# Fitting a nanobody to a helical face of a Tremellales thioesterase domain

A helical surface of small, polar and greasy side chains poses an awkward chemical problem: a binder has to cover the hydrophobic parts while leaving partners for the hydroxyls and amides between them. Here that surface belonged to a thioesterase domain-containing protein from Tremellales, possibly one domain of a longer chain, and the binder was a nanobody. The structures and binding effects below, however plausible, were all computed rather than measured.

Target: MKPTAEQEALWQSVATMAVYGRDAVRTMRLIETDEVPKADDRGRRRVEGYTIAWEGRVLEDWTNIVGTLHGAASAWIVDTCTSAAMVAIHTDTFWGPPMMAGMTLSMELQYLHAAPLGTKLKIAVTILKCTETLAILRCEITDLETGKLFVVGNHLKTWKPLKAKL

Starting nanobody: QVQLQESGGGLVQPGGSLRLSCAASGSVGGIFVQGWYRQPPGKQREWVATINTEDRERYADSVKGRFAISRDNAKNTVYLQMNDLKPEDTAVYYCNATTFFRFSWGQGTQVTVSS

Folding the sequences together gives this model.
């Protein structure tokens, strides 16, 4: 469904704080989001299956030498959009208090098809799992017009610092 | 808490200019993004422009090149300079401030572009 004014303002605040990749963020628009589930008495939401999506575009400065979306740019998109999904569902007491998008533990991408310069993208994020300290998010980057799948990403996030094992 | 007050709205002819102001008071030290939104008649509130504490600006496509957002840190005030106004710019304009956990909204100021 269409974003509310509050969901739009949250995205625009996240986008306005961006430093790395801010040229790409300028072309991105929040286009779809689920209603954010109510928090329970402990400040936790039931967020498995929550979906949020943006449109974007393959920018010239984000292409590889053959004129398609650079693999590193795809990783940035996955990182940024899955992190924004965590911001969208946070509460005062859960999921990275105070209001952190969490930290990346791992991110894995599969590059299925090349996205040419100028292609309009749909970037859809689904929360697959969310515990008190961990989330697993899936991101799909598709052609907005045709639905052709370019990239699938999986992102494991945590909202506590990793303890050193060394 | 942050309190926001908009001013500078009014009636203007197409092609004209207005400058909106948004004064912030209260716990202003926690603000990291400020912006302008507008609600056209019968429509949802929509994003117009935002600025962060390093003066990095972003604009909606519909206003890019015509509107300019700026800050005066000494006055805790954010401005929206609106040039080349069109009837489509008619709306109540709201300023917004974002802190860690909260949005603060102003009460809004009416801008009417009509011949």
């Amino acid at each position: 469904m269409k974003p509310t004014a509050e969901q739009e303002a949250l995205w625009q605040s996240v986008a306005t704080m961006a430093v790395y990749g801010r040229d790409a963020v300028r072309t991105m628009r929040l286009i779809e989001t689920d209603e954010v589930p109510k928090a329970d008495d402990r400040g936790r939401r039931r967020v498995e299956g929550y979906t949020i999506a943006w449109e974007g575009r393959v920018l010239e400065d984000w292409t590889n030498i053959v004129g398609t979306l650079h693999g590193a740019a795809s990783a940035w998109i996955v990182d940024t959009c899955t992190s924004a999904a965590m911001v969208a569902i946070h509460t005062d007491t859960f999921w990275g208090p105070p209001m952190m998008a969490g930290m990346t533990l791992s991110m894995e991408l599969q590059y299925l098809h090349a996205a040419p310069l100028g292609t309009k993208l749909k970037i859809a994020v689904t929360i697959l799992k969310c515990t008190e300290t961990l989330a697993i998010l899936r991101c799909e980057i598709t052609d907005l017009e045709t639905g052709k799948l370019f990239v699938v990403g999986n992102h494991l996030k945590t909202w506590k610092p990793l303890k050193a094992k060394l | 808490q942050v309190q926001l007050q908009e001013s500078g709205g009014g009636l203007v002819q197409p092609g004209g200019s207005l400058r909106l102001s948004c004064a912030a008071s209260g716990s202003v030290g926690g603000i990291f993004v400020q912006g302008w939104y507008r609600q056209p008649p019968g429509k949802q509130r929509e994003w117009v422009a935002t600025i962060n504490t390093e003066d990095r600006e972003r604009y909606a496509d519909s206003v890019k090149g015509r509107f300019a957002i700026s800050r005066d840190n000494a006055k805790n005030t954010v401005y929206l300079q609106m040039n080349d106004l069109k009837p489509e710019d008619t709306a109540v304009y709201y300023c917004n401030a974002t802190t860690f956990f909260r949005f603060s909204w102003g009460q809004g100021t009416q801008v009417t572009v009509s011949s």

Numbering is sequential along each chain, not by an antibody scheme. Target residues are labelled as such; all others are the nanobody's.

## N52G and F101L

N52 in CDR2 hydrogen-bonded to the backbone of target T16, and F101 in CDR3 lay against target D92. The double mutant was predicted to bind about as well as the starting design. G52 only grazed target T16, and L101 only grazed the target's H90, D92 and P97, so neither original side chain looked essential.

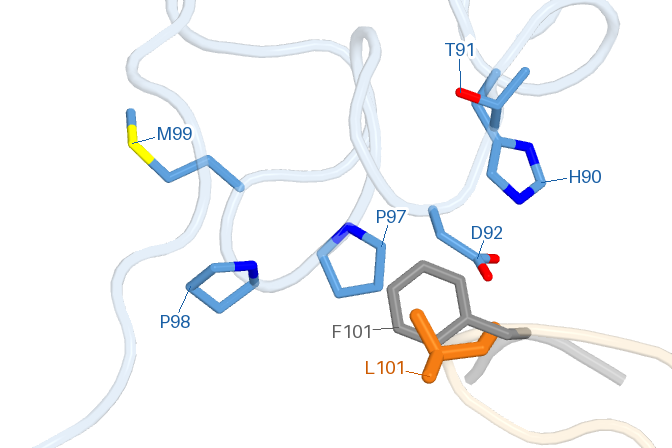
F101L near target H90, D92 and P97, with the old side chain gray, the new one orange and target residues blue. Only one of the repeated predictions is pictured each time, with dashes for its possible hydrogen bonds; the text goes by what most predictions agree on, which may be fewer bonds.

## T50V and R58M

In CDR2, T50 hydrogen-bonded to target T16, while R58 bonded to target Q12 and rested on target A15 and T16. Predicted affinity came out far behind the starting design, with no reliable binding geometry. Both substitutions removed hydrogen-bonding groups, a plausible cause, though their effects could not be separated.

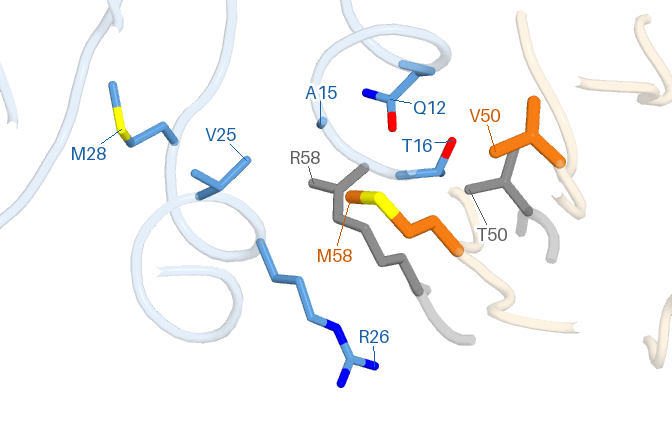
T50V and R58M near target Q12, A15 and T16.

## T50G

This variant removed only the threonine side chain that met target T16. According to the prediction, it bound worse than the starting design, and it could not be placed with confidence. The threonine's hydroxyl, its snug fit or both probably mattered.

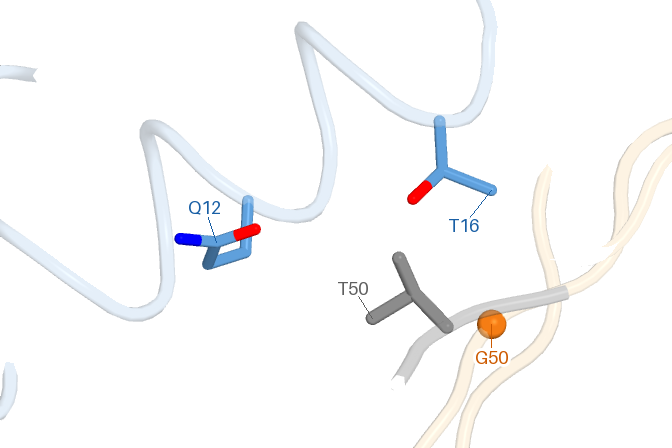
T50G beside target Q12 and T16.

## R56M and R58S

R56 in CDR2 touched target V19 and R22, despite sharing the latter's charge, and R58 bonded to target Q12. After both substitutions, the model showed a large loss in affinity and no dependable pose. Any relief of repulsion apparently failed to offset what the pair cost.

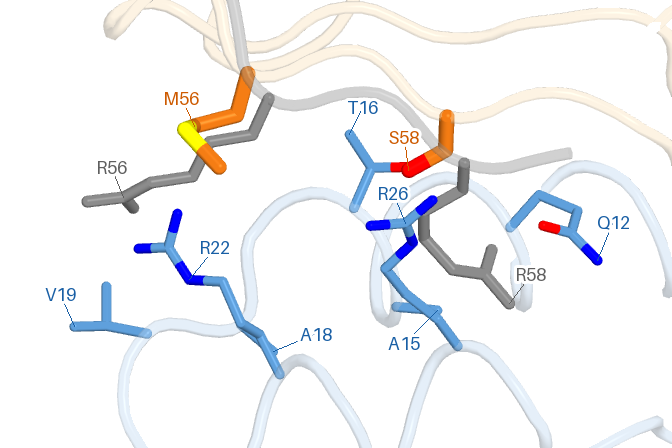
R56M and R58S near target Q12, T16, V19 and R22.

## N52F

N52 sat against target T16, bonded to its backbone. The phenylalanine mutant was expected to bind far less avidly than the starting design, and no convincing complex emerged. Since glycine had been tolerated here, crowding seemed likelier than the missing hydrogen bond.

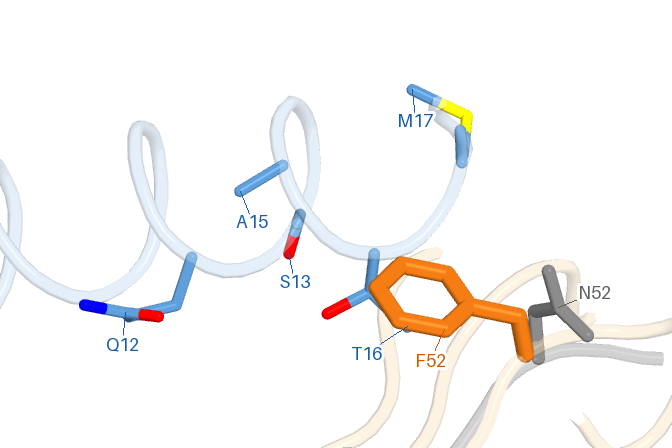
N52F, overlaid on the earlier design's pose, near target T16 and M17.

## T50L and T98D

T50 and the CDR3 residue T98 hydrogen-bonded to target T16 and S13, respectively. Computed affinity fell far behind the starting design, and the pose was uncertain. Leucine lacked T50's hydroxyl, and aspartate may have been costly to bury against the helix; either could have been responsible.

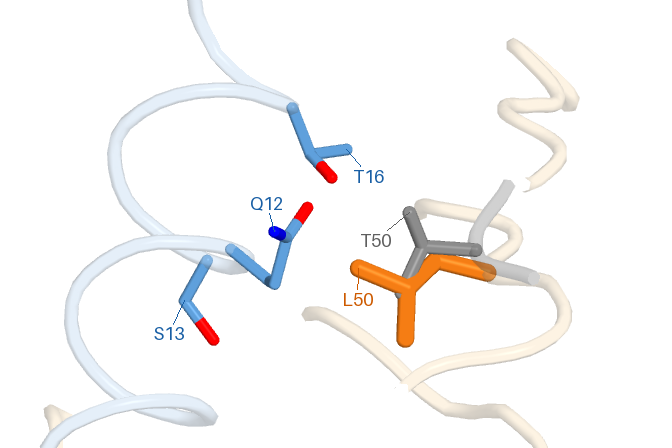
T50L near target Q12, S13 and T16.

## R56K and F100Y

R56 lay against target V19 and R22, while F100 in CDR3 just brushed target P98. The prediction had this variant binding far worse than the starting design, without a trustworthy pose. The original contacts did not explain so large an effect from such conservative substitutions.

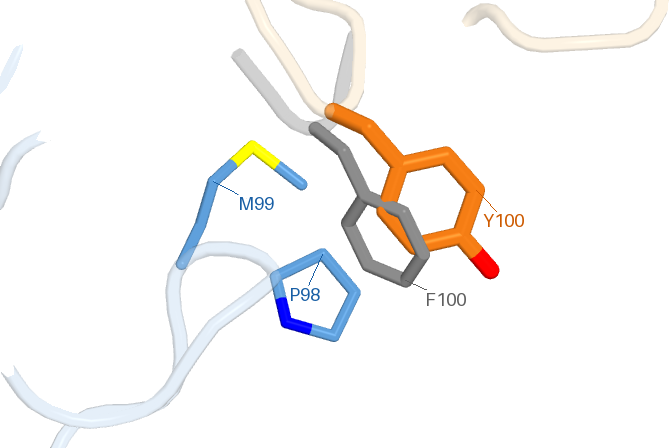
F100Y, overlaid on the earlier design's pose, near target P98 and M99.

## R58N and F101S

R58 bonded to target Q12, and F101 leaned on target D92. With both replaced, modelled affinity stayed roughly level with the starting design, which remained the reference. N58 hydrogen-bonded to target T16 and touched target R26, while S101 bonded to target D92. New polar contacts may have compensated for the old ones.

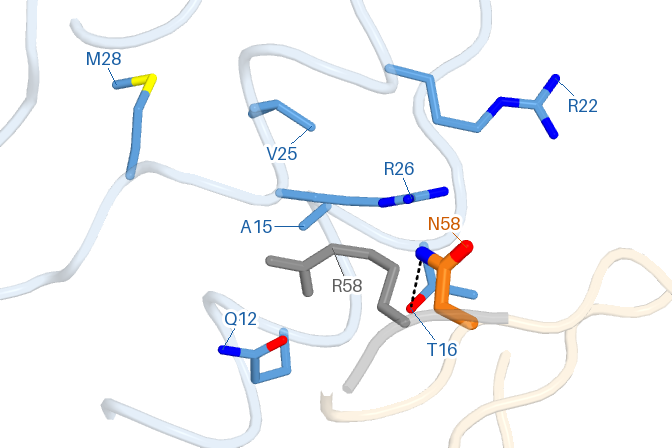
R58N near target Q12, T16 and R26.

## F32K and F101S

F32 in CDR1 rested on target M17, and F101 on target D92. This mutant was predicted to bind more avidly than the starting design and became the best design so far. K32 still contacted target M17, presumably through its aliphatic stem, and S101 touched target P97. The contacts offered no clear reason for the gain, and neither substitution was tested alone.

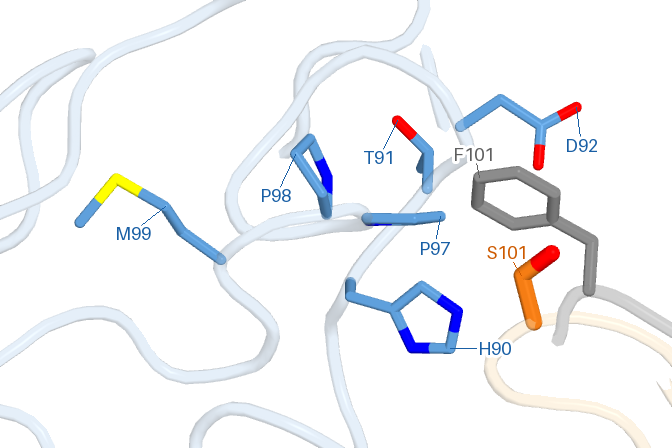
F101S near target H90, D92 and P97.

## E57T and F103L

E57 in CDR2 had no lasting target contact, whereas F103 in CDR3 covered target E6, A9 and L10. Predicted affinity came out ahead of the best design so far, and both substitutions were carried forward. L103 covered the same residues, and T57 still made no steady contact. Leucine may have fitted the helix better, but removing the glutamate's charge could also have helped.

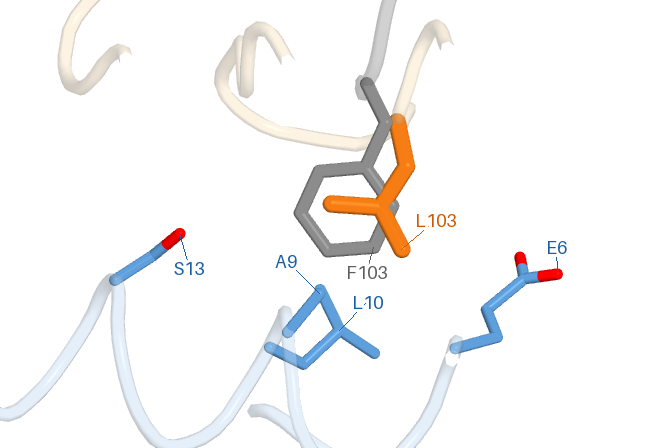
F103L against target E6, A9 and L10.

## N96Y and S101I

N96 in CDR3 grazed target A9, and S101 by now lay against target H90. By the prediction, this variant bound far worse than the best design so far. Y96 settled on target A9 and I101 on target D92 and P97, but T98 lost both its bond and its packing with target S13. The added bulk may have pushed CDR3 out of position.

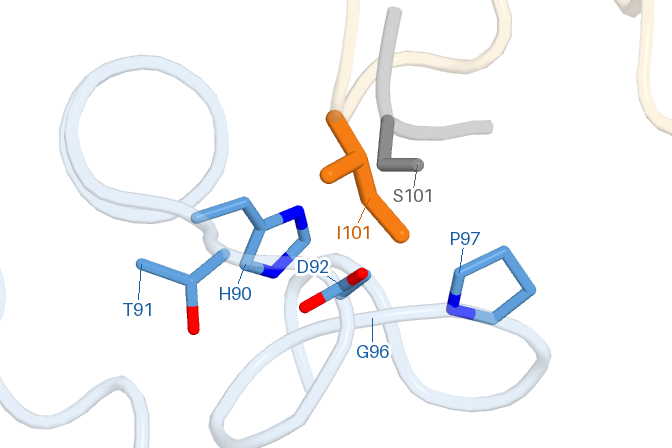
S101I near target H90, D92 and P97.

## F100S

F100 rested on target P97 at this stage. After F100S, computed affinity was on a par with the best design so far, which stayed unchanged. Serine still touched that proline, suggesting that the ring contributed little in this setting.

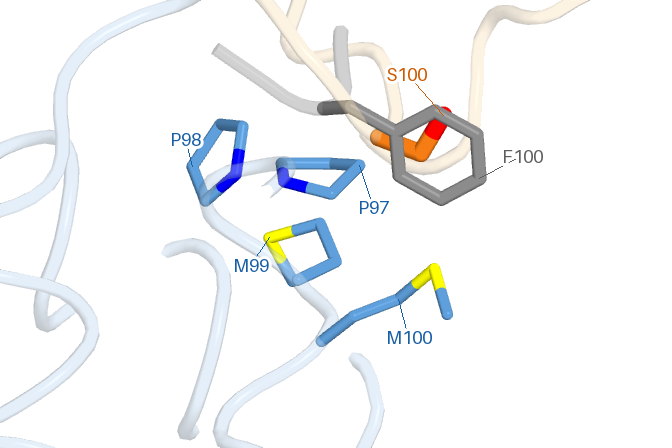
F100S near target P97 and M100.

## T50Q and L103K

T50 bonded to target T16, and L103 covered target E6, A9 and L10. The double mutant was expected to bind far less avidly than the best design so far, and its placement was unreliable. Glutamine may have been too long for position 50, or lysine's charge unwelcome over the nonpolar target A9 and L10.

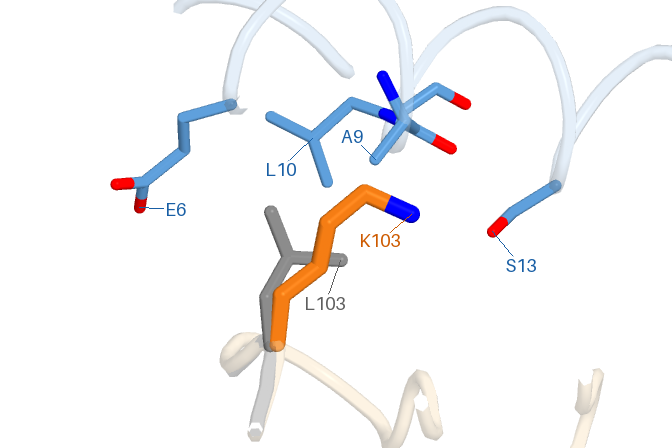
L103K, overlaid on the earlier design's pose, near target E6, A9 and L10.

## S101A

S101 lay against target H90. The alanine variant's predicted affinity came out about even with the best design so far, and serine was kept. A101 bonded to target H90 through its backbone, so the hydroxyl appeared dispensable.

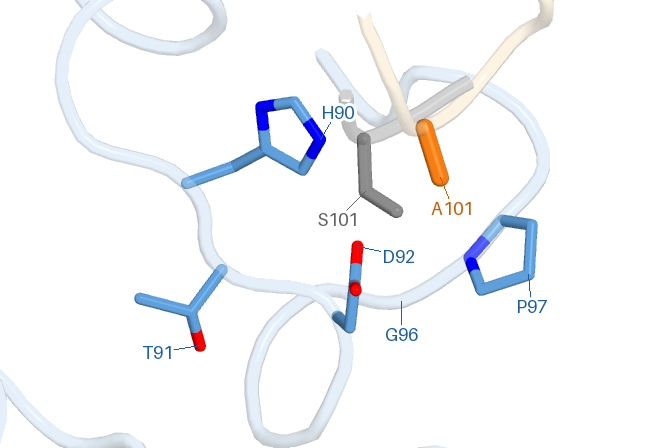
S101A near target H90 and D92.

## T98Y

T98 touched and hydrogen-bonded to target S13. According to the prediction, the tyrosine variant bound better than the best design so far, and it took that place. Y98 gave up the bond but spanned target L10, S13 and M17, and F100 also reached that methionine. Broader hydrophobic coverage probably outweighed both the lost bond and a lost salt bridge between R102 and target D92.

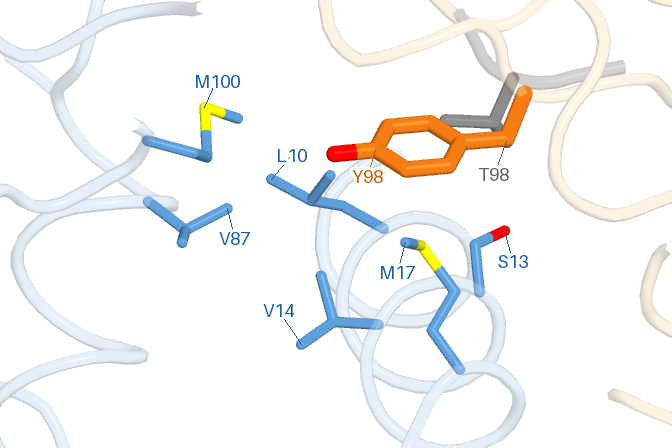
T98Y near target L10, S13 and M17.

## R58N and Y98V

R58 now bonded to target Q12 and T16, while Y98 stretched from target L10 to M17. After these substitutions, the model showed a loss in affinity relative to the best design so far. N58 bonded to target T16 and R26, V98 reached only target S13, and F100 left target M17. R58N had been tolerated in an earlier pair, making the missing ring the likelier cause.

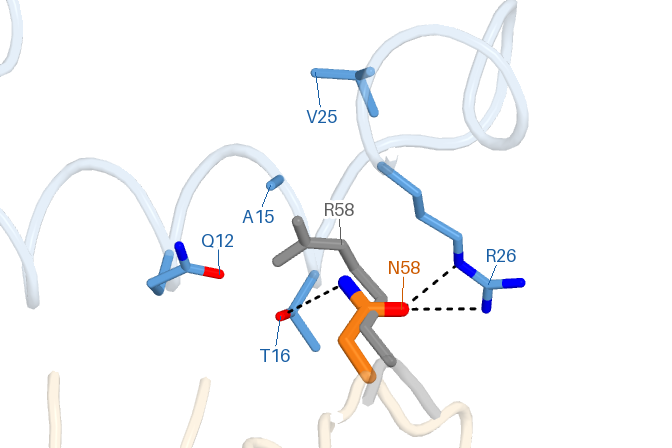
R58N near target Q12, T16 and R26.

## R56N and N96Q

R56 sat against the like-charged target R22, and N96 hardly reached target A9. This mutant was predicted to bind much as the best design so far did, and was not adopted. N56 hydrogen-bonded to target R22 and Q96 to target S13. The new bonds may merely have repaid the cost of desolvating those groups.

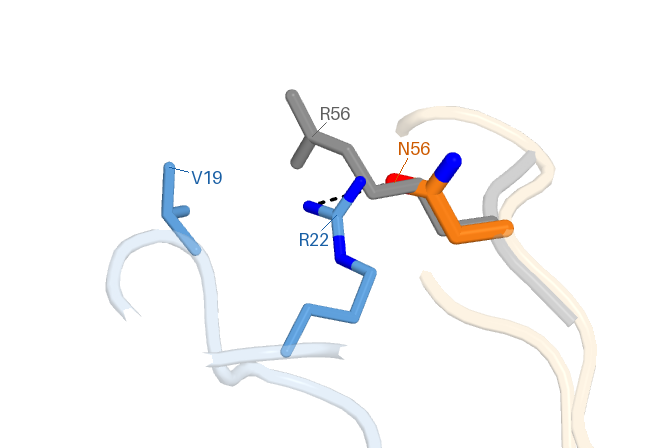
R56N near target V19 and R22.

## V33W and F100L

V33 in CDR1 nestled among target S13, T16 and M17. F100 touched target M17 and M100, with a backbone bond to target H90. Computed affinity came out far behind the best design so far, with no credible pose. Tryptophan probably overfilled the valine's space, although F100L may have contributed.

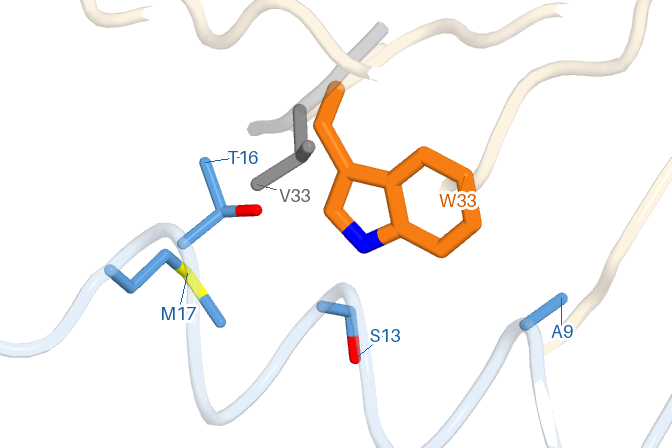
V33W near target S13, T16 and M17.

## The final design

The overall best carried F32K, E57T, T98Y, F101S and F103L. It was predicted to bind far better than the starting nanobody, with a confidently modelled interface.

Final nanobody: QVQLQESGGGLVQPGGSLRLSCAASGSVGGIKVQGWYRQPPGKQREWVATINTEDRTRYADSVKGRFAISRDNAKNTVYLQMNDLKPEDTAVYYCNAYTFSRLSWGQGTQVTVSS

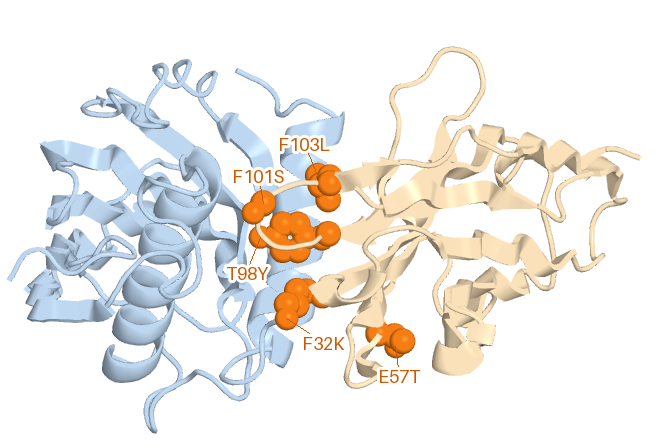
The final complex, with the target pale blue, the nanobody pale orange and side chains that differ from the start as orange spheres.

## What this target wants from a binder

The predictions favored close coverage of the target helix running from E6 to M17. The clearest gain came from tyrosine at 98, spanning target L10, S13 and M17. Leucine at 103 suited the patch around target A9, and lysine at 32 sat on target M17, though each arrived with a second substitution. Framework residues Y37, W47 and W105 also held this helix, but were never varied.

Around target T16, the predictions favored compact side chains: threonine at 50, valine at 33, and asparagine or something smaller at 52. Position 58 did best with a hydrogen-bonding residue, arginine or asparagine, able to reach target Q12 or T16. Positions 100 and 101, facing the target's loops, accepted small residues, at least before Y98 arrived.

The models argued against replacing T50, since every variant that did so lost predicted affinity, and against a large ring at 52. On the weaker evidence of paired substitutions, they also disfavored aromatic bulk at 33 or 96 and charges at 98 or 103.